The target was a bacterial DUF2249 domain-containing protein with this sequence: MTTPSPSPSPSPSAPDIVNAYPFDARGIARRFRHSAIFGALDALQPGEAMRFVNDHDPLPLLDQLRQRFEDRLVIEYRQREVGAIVIDFIVVA

The starting binder was an antibody Fv, numbered sequentially along each chain: VH: QVQLQQSGPRLVRPSQTLSLTCAISGDSISRNFRLWSWIRQSPSRGLEWLGRTLLVTSWINDYAVSVKSRITVNPDTSRNQFTLQLNSVTPEDTALYYCAREVTIGDKLVFGYWGQGTLVTVSS VL: QSALTQPASVSGSPGQSITISCTGTSSDVGGLDYVSWYQQHPDKAPKVLLYDVSKRISGVSSRFSGSKSGNTASLTISGLQAEDQADYHCSSLTILTLWVFGGGTKLTVL

Here is the predicted structure of the unmutated complex.
């Protein structure tokens, strides 16, 4: 087993993440997704992130998150491919 | 009130670059998750979505497969506008070009705001 | 070739009902509930009537209704009026957030 190479330093604008918690929306009934996502984000402290996984690009959700959380949430795509959208929702305040 | 005002030349020669500008009032292009699109319309093909730009942490572009090799959509934050560049045009690119803003309604997107349209003719 | 197939034209008399079809694939119309319908009068930009297959934009008459079965969406206009004479466009969003449109349908009210 090889030791992974150290990651490059994040850009000056990228927030530090002390914990990232996986959240796979694909397994959650549509009826509950909004409440589950927003409730989980409300439980996070600054420095924590939800690692959100979805099967399609959730642009309306991102708009809703910006409206609710404004600058307290930094949104960073980690992967933007067919069947594998991965986004970090990072709580910064 | 959001308004989109288009400008740019109406005649472009084959093999040149088609360039159009969409100026925004009543909103800011620098706001996150504002989706800024270009759409064209021709008698033979109807409406055809070309591409978009949006700001998340950085600018993201999405382009229709049919034009992806030739298109660029650029934001201009200092002038509160965005542009379309379509390279290597042919007479088949003759169309009425619209800029538009996609808006969220519920958990869906629609084209809620449209520019006035610019008819661009590609001919010698 | 538009990505979605619509009839080129339909016609009806005042007071009748008409239906415009929009056929796509399992990757767009059939795969997501992301069908929208736009009305376009001459020399004007399109204006959204319906989204999410069947939901009306605020202020749109209940004479306009939408449905979907398999890969085909339908717009139905009941009680046709002269002002309904326009072009109608369907659209769908693919799972890659790319838009596709139908070729458009010209409605004539006779």
């Amino acid at each position: 087993m090889t030791t992974p190479s150290p990651s490059p330093s994040p850009s000056p604008s990228a927030p530090d993440i002390v914990n990232a918690y996986p959240f796979d929306a694909r397994g959650i009934a549509r009826r509950f997704r909004h409440s589950a996502i927003f409730g989980a984000l409300d439980a996070l402290q600054p420095g924590e992130a939800m690692r959100f996984v979805n099967d399609h690009d959730p642009l309306p959700l991102l708009d809703q998150l910006r409206q609710r959380f404004e600058d307290r949430l930094v949104i960073e795509y980690r992967q933007r491919e067919v069947g594998a959208i991965v986004i970090d929702f990072i709580v910064v305040a | 009130q959001v308004q989109l005002q288009q400008s740019g030349p109406r005649l472009v020669r084959p093999s040149q670059t088609l360039s159009l500008t969409c100026a925004i009032s009543g909103d800011s292009i620098s706001r996150n998750f504002r989706l800024w699109s270009w759409i064209r319309q021709s008698p033979s093909r109807g409406l055809e979505w070309l591409g978009r730009t949006l700001l998340v942490t950085s600018w993201i572009n999405d382009y229709a497969v049919s034009v992806k090799s030739r298109i660029t959509v650029n934001p201009d934050t200092s002038r509160n506008q965005f542009t379309l560049q379509l390279n290597s045009v042919t007479p088949e690119d003759t169309a009425l070009y619209y800029c538009a803003r996609e808006v969220t309604i519920g958990d869906k997107l629609v084209f809620g705001y449209w520019g006035q349209g610019t008819l661009v003719t590609v001919s010698s | 070739q538009s990505a979605l197939t619509q009839p080129a034209s339909v016609s009806g008399s005042p007071g009748q009902s008409i239906t415009i079809s929009c056929t796509g694939t399992s990757s767009d119309v059939g795969g997501l509930d992301y069908v929208s319908w736009y009305q376009q009068h001459p020399d004007k930009a399109p204006k959204v009537l319906l989204y999410d297959v069947s939901k009306r934009i605020s202020g749109v008459s209940s004479r306009f209704s939408g449905s979907k079965s398999g890969n085909t969406a339908s717009l139905t206009i009941s009680g046709l009026q002269a002002e309904d004479q326009a072009d109608y466009h369907c659209s769908s969003l693919t799972i890659l957030t790319l838009w596709v449109f139908g070729g458009g349908t010209k409605l004539t009210v006779l």

The site spanned a helical surface of the target and the neighboring strands and loops. On the helical side, VH Phe33 lay against target Leu62, Asp63 and Arg66 and reached strand residue Ile75. CDR-H3 covered target Pro60 and hydrogen-bonded to Asp63 and Gln64. Along the strands, CDR-H2 met target Ile75, Tyr77 and Arg80, and VH Asp62 formed a salt bridge with that arginine. CDR-L3 touched target Leu59 and Val82, while VH Lys108 sat near the like charge of target Arg30.

All structures and binding effects described here were computed, and none was measured in an experiment.

## VH D107Y

The D107Y substitution in CDR-H3 was predicted to be tolerated, with no clear gain. VH Asp107 had only grazed target Pro60, whereas the tyrosine hydrogen-bonded to target His34 and rested against His34 and Gln64. The added contacts did not translate into an advantage, and the starting sequence remained the working design.

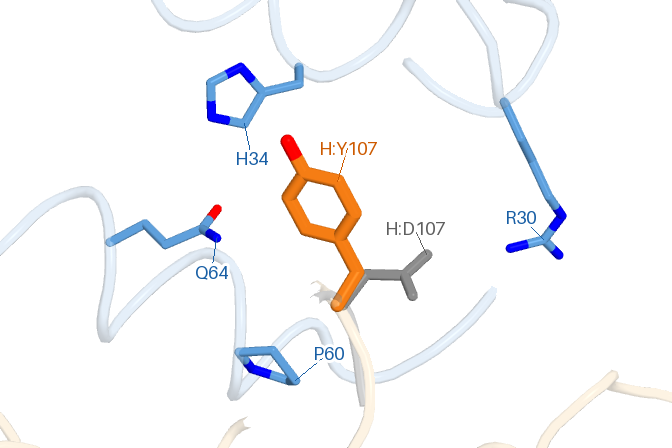
VH D107Y is shown with the old side chain in gray, the new one in orange, and target Arg30, His34, Pro60 and Gln64 in blue. Each close-up shows one of several predicted models, with close polar atoms joined by dashes; the text goes by what most predictions agree on, which may be fewer bonds.

## VH N32Q

Predicted affinity rose with N32Q in CDR-H1. VH Asn32 had scarcely reached target Arg66, but glutamine hydrogen-bonded to it, probably because an extra methylene carried the same amide farther out. Elsewhere, VH Arg34 gained a salt bridge with target Asp63, and VL Thr97 lost contact with target Leu59. This mutant became the working design.

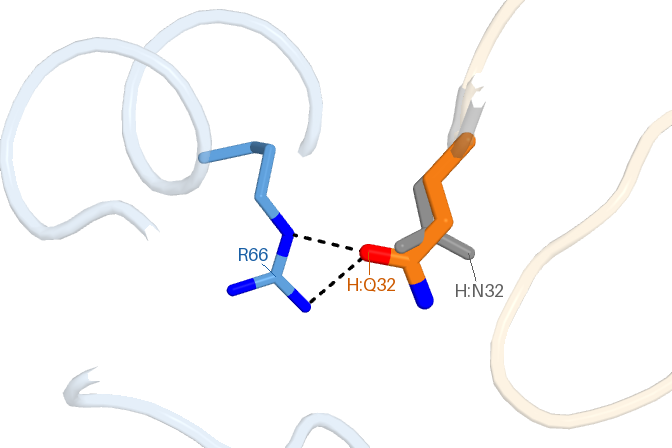
VH N32Q is shown beside target Arg66.

## VH R52W

R52W in CDR-H2 was predicted to be severely damaging. VH Arg52 had lain near target Arg80, so removing its charge might have eased a repulsion, yet the mutant could not be placed reliably on the target. The broad, rigid indole may not have fitted where a flexible arginine did. Arginine was retained.

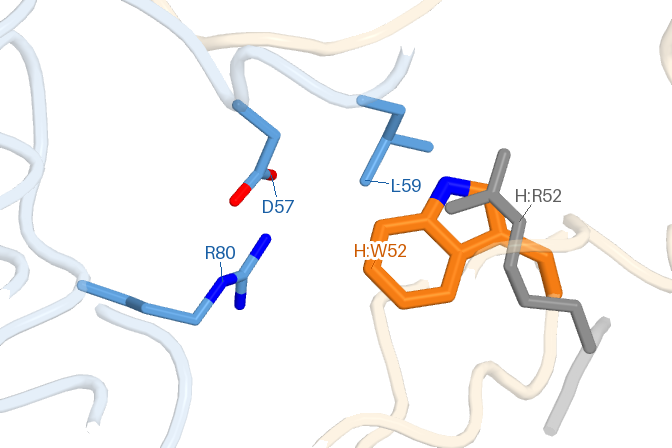
VH R52W appears with target Asp57, Leu59 and Arg80.

## VH F33W

Enlarging a CDR-H1 aromatic through F33W was computed to be unfavorable. VH Phe33 had nestled among target Leu62, Asp63, Arg66 and Ile75, and the mutant gave no dependable structure for comparison. A plausible reading was that this space between helix and strand suited a single ring better, and phenylalanine stayed.

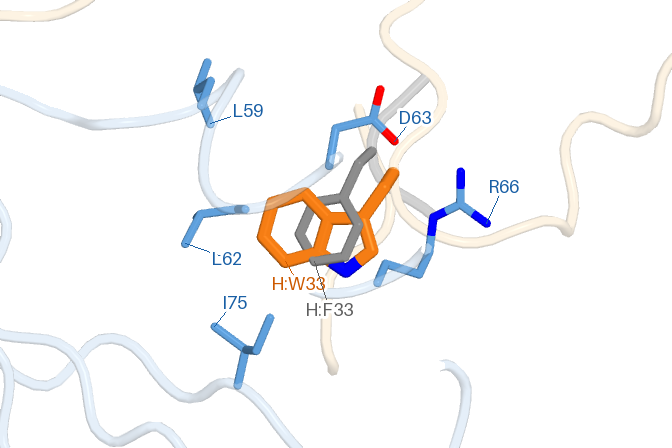
VH F33W is drawn among target Leu59, Leu62, Asp63, Arg66 and Ile75.

## VL L96V

With L96V in CDR-L3, predicted affinity was essentially unchanged. Leucine and valine both leaned on target Val82, so the shorter branched side chain preserved the hydrophobic contact without evident benefit. The working design kept VL Leu96.

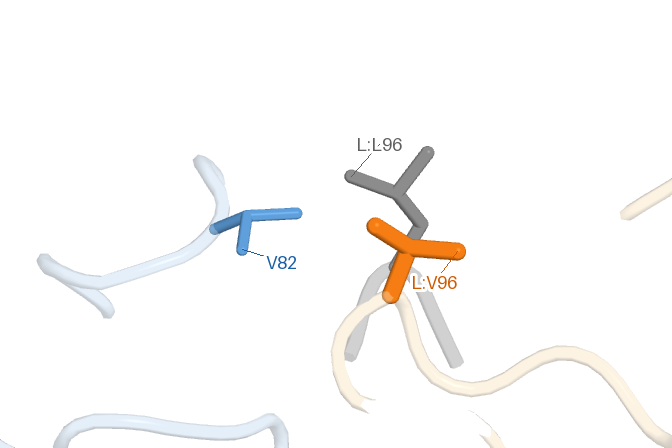
VL L96V is shown next to target Val82.

## VL D52S

The CDR-L2 mutant D52S was predicted to bind more weakly and was set aside. VL Asp52 had brushed target Arg30, while serine made no lasting target contact. VH Leu54 gained packing against target Leu59 as VH Leu109 lost it, and VH Thr57 lost its hydrogen bond to the target Ile75 backbone. Because opposite charges attract beyond touching distance, the aspartate may have mattered more than its faint contact suggested.

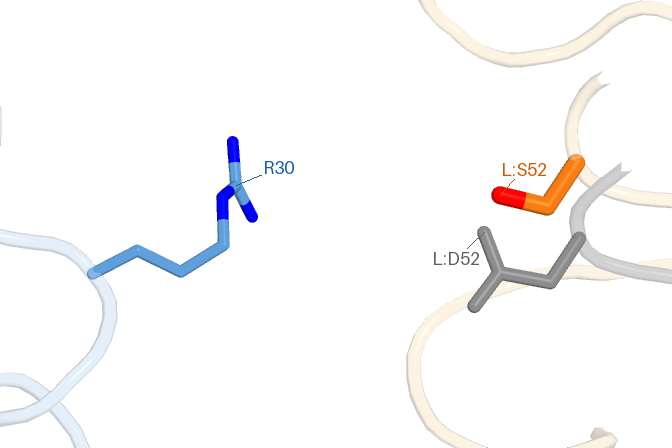
VL D52S appears with target Arg30.

## VH L55Y

Predicted affinity fell with L55Y in CDR-H2, so leucine was kept. Neither side chain touched the target consistently, leaving no direct explanation. The effect may have been indirect: although VH Arg52 no longer sat near target Arg80, the mutant lost the hydrogen bond from VH Thr57 to target Ile75 and the salt bridge from VH Asp107 to target Arg30.

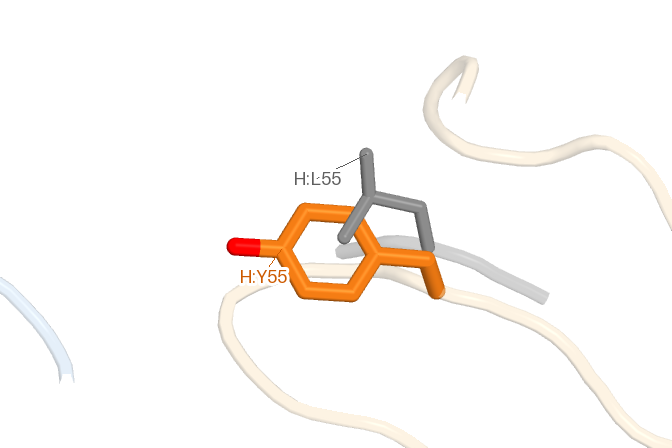
VH L55Y is shown with no target residue near enough to be drawn.

## VH L109S

L109S in CDR-H3 was predicted to be damaging and was not carried forward. VH Leu109 had covered target Leu59 and Pro60, and with serine the binding arrangement became uncertain. A small polar side chain was probably a poor partner for this nonpolar patch, which leucine could shield from water.

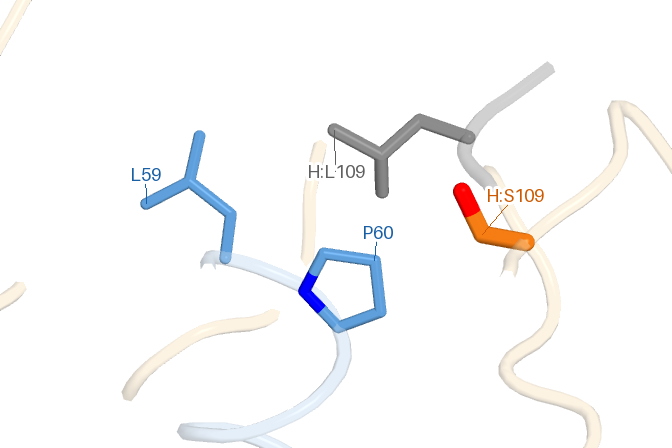
VH L109S is drawn with target Leu59 and Pro60.

## VH Q32W

Q32W was computed to be roughly neutral. Tryptophan traded the glutamine's hydrogen bond to target Arg66 for packing against Arg66, Glu70 and Asp71, and the binder shifted. Among other changes, VH Thr57 gained a hydrogen bond to target Arg66, VH Arg34 lost its salt bridge with target Asp63, and VH Asp62 approached the like charge of target Asp57. Gains and losses seemed to cancel, and VH Gln32 stayed.

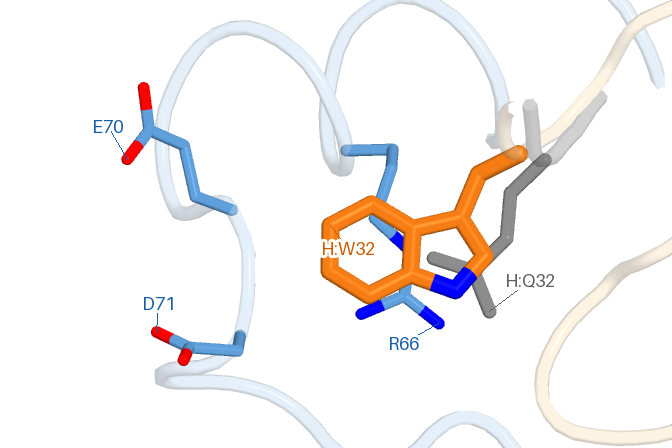
VH Q32W is shown with target Arg66, Glu70 and Asp71.

## VH L54F

The CDR-H2 mutant L54F was predicted to bind more tightly. VH Leu54 had made only glancing contact with target Leu59, whereas phenylalanine settled against it. The binder shifted, and VH Thr57 lost its hydrogen bond to the target Ile75 backbone, but better hydrophobic coverage apparently outweighed that cost. L54F joined N32Q in the working design.

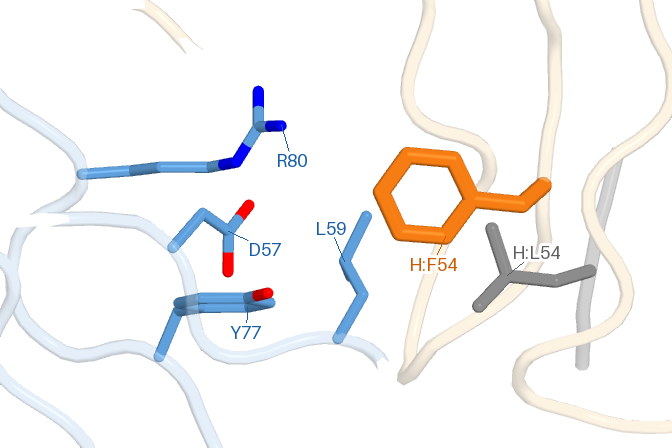
VH L54F appears among target Asp57, Leu59, Tyr77 and Arg80.

## VH R31K

R31K in CDR-H1 left predicted affinity about where it was. Neither residue held a stable contact with the target, and the exchange preserved the positive charge, so there was probably little to gain or lose. VH Arg31 was retained.

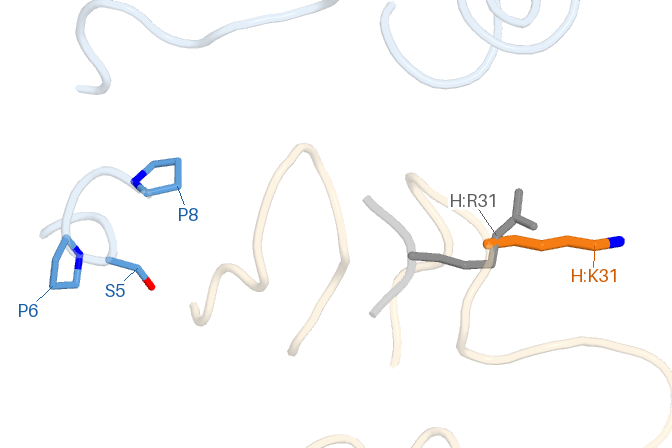
VH R31K is drawn with target Ser5, Pro6 and Pro8.

## VL T97Y

In CDR-L3, T97Y was computed to be unfavorable. VL Thr97 had rested on target Asp57, and tyrosine spread across His56, Asp57, Leu59 and Pro60. Meanwhile, VH Ile60 lost its packing against target Arg80. The large ring may have widened its own footprint at the expense of the fit elsewhere, and threonine was kept.

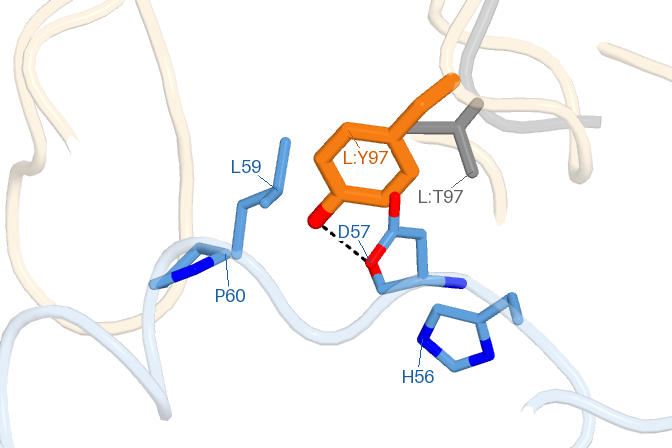
VL T97Y is shown with target His56, Asp57, Leu59 and Pro60.

## VL L96A

Trimming CDR-L3 with L96A was predicted to be advantageous. Alanine kept little of the leucine's contact with target Val82, but neighboring VL Ile95 took up packing there, and VL Asp52 gained a salt bridge with target Arg30. Since valine had changed little, a still smaller side chain may have been needed to let the loop resettle. The substitution entered the working design.

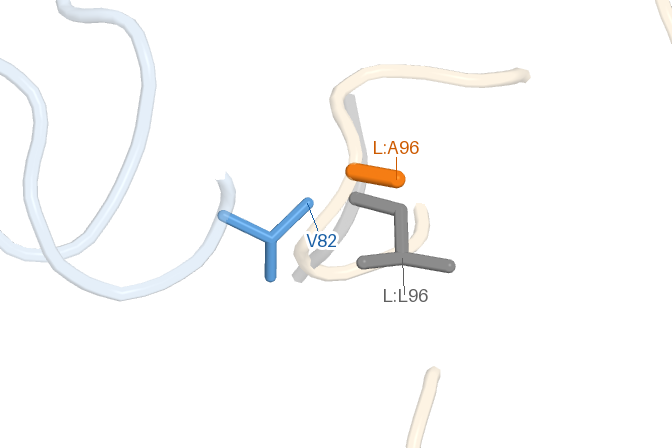
VL L96A appears beside target Val82.

## VH K108Y

K108Y in CDR-H3 was predicted to be tolerated but no better. Tyrosine removed the positive charge near target Arg30 and only skimmed Arg30 and Pro60. However, VH Asp107, VL Asp33 and VL Asp52 all lost their salt bridges to that arginine, which may have offset any relief from repulsion. The working design kept lysine.

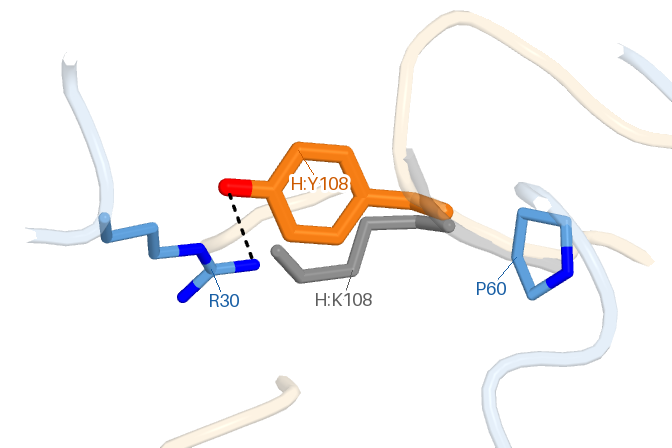
VH K108Y is drawn with target Arg30 and Pro60.

## VH V56M

Predicted affinity fell when V56M was made in CDR-H2. VH Val56 had touched target Tyr77, and methionine extended this contact to Leu62 and Ile75. Salt bridges disappeared between VH Arg34 and target Asp63, and from VH Asp107 and VL Asp33 to target Arg30. The longer side chain may have disturbed how the binder sat, and it was not adopted.

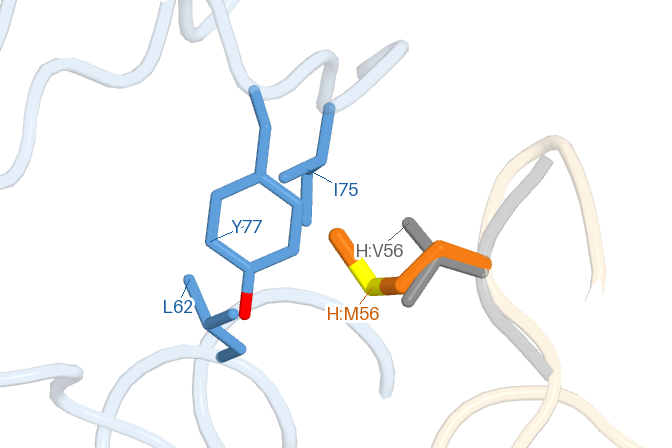
VH V56M is shown with target Leu62, Ile75 and Tyr77.

## VH F54V

F54V was computed to be strongly unfavorable, so phenylalanine stayed. Valine failed to maintain the ring's contact with target Leu59, VH Leu109 also lost its hold there, and VH Asp62 came near the like charge of target Asp57. Together with the leucine result, this suggested that VH position 54 needed enough length and surface to cover target Leu59.

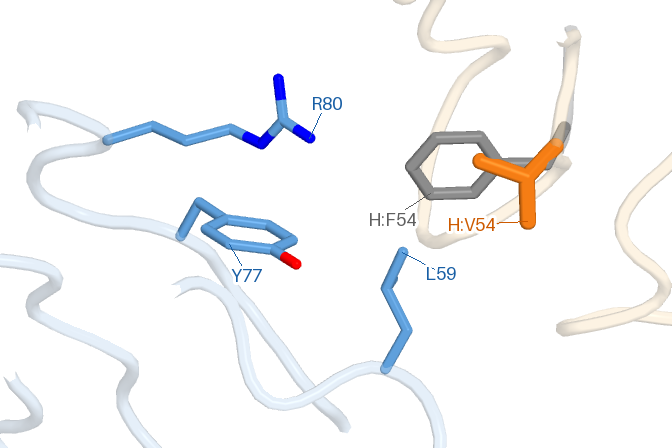
VH F54V appears with target Leu59, Tyr77 and Arg80.

## VH V56A

The V56A mutant was predicted to bind more tightly and became the working design. Like valine, alanine lay against target Tyr77. VH Thr57 regained its hydrogen bond to the target Ile75 backbone, although VH Phe33 lost contact with target Arg66. Given the opposite result with methionine, less bulk here probably let CDR-H2 sit more comfortably along the strand.

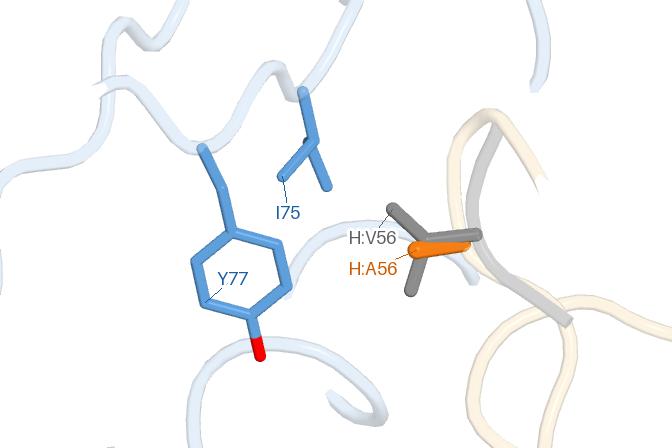
VH V56A is drawn beside target Ile75 and Tyr77.

## The resulting design

The best design overall carried VH N32Q, L54F and V56A together with VL L96A: VH: QVQLQQSGPRLVRPSQTLSLTCAISGDSISRQFRLWSWIRQSPSRGLEWLGRTFLATSWINDYAVSVKSRITVNPDTSRNQFTLQLNSVTPEDTALYYCAREVTIGDKLVFGYWGQGTLVTVSS VL: QSALTQPASVSGSPGQSITISCTGTSSDVGGLDYVSWYQQHPDKAPKVLLYDVSKRISGVSSRFSGSKSGNTASLTISGLQAEDQADYHCSSLTIATLWVFGGGTKLTVL

It was predicted to bind much more tightly than the starting Fv, and its interface was modeled with confidence.

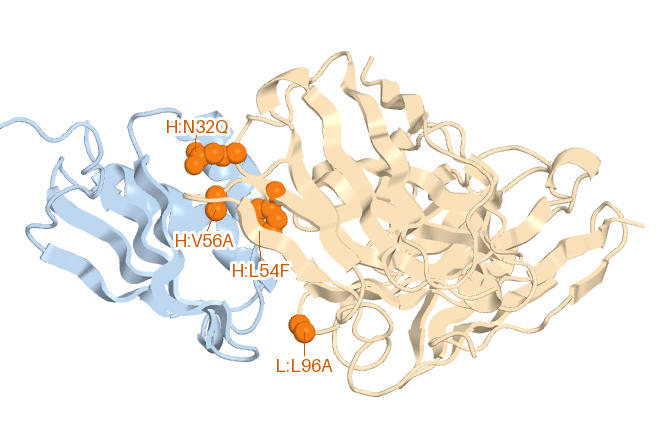
The whole final complex is shown with the target in pale blue, the binder in pale orange, and side chains that differ from the start as orange spheres.

Against this target, the predictions favored a closely fitted hydrophobic center. VH Phe54, Leu35 and Leu109 gathered around target Leu59, with VH Leu109 also covering target Pro60, while VH Phe33 lay against target Leu62, Asp63 and Ile75. At VH 56 and VL 96 they favored alanine, apparently because it let the neighboring VH Thr57 and VL Ile95 engage the target.

Around that center, the preferred design offered polar partners with sufficient reach. VH Gln32 hydrogen-bonded to target Arg66, although tryptophan served about as well, and VH Thr104 and the VH Gly106 backbone bonded to target Asp63 and Gln64, respectively. Acidic side chains faced the other arginines, with VH Asp62 at target Arg80 and VL Asp33, VL Asp52 and the more replaceable VH Asp107 at target Arg30.

The predictions disfavored small side chains at VH 54 and 109, tryptophan at VH 33 and 52, tyrosine at VH 55 and VL 97, methionine at VH 56, and loss of the charge at VL 52. Added size was favored where it closed a gap to target Leu59 or Arg66, but a wider footprint alone did not raise predicted affinity.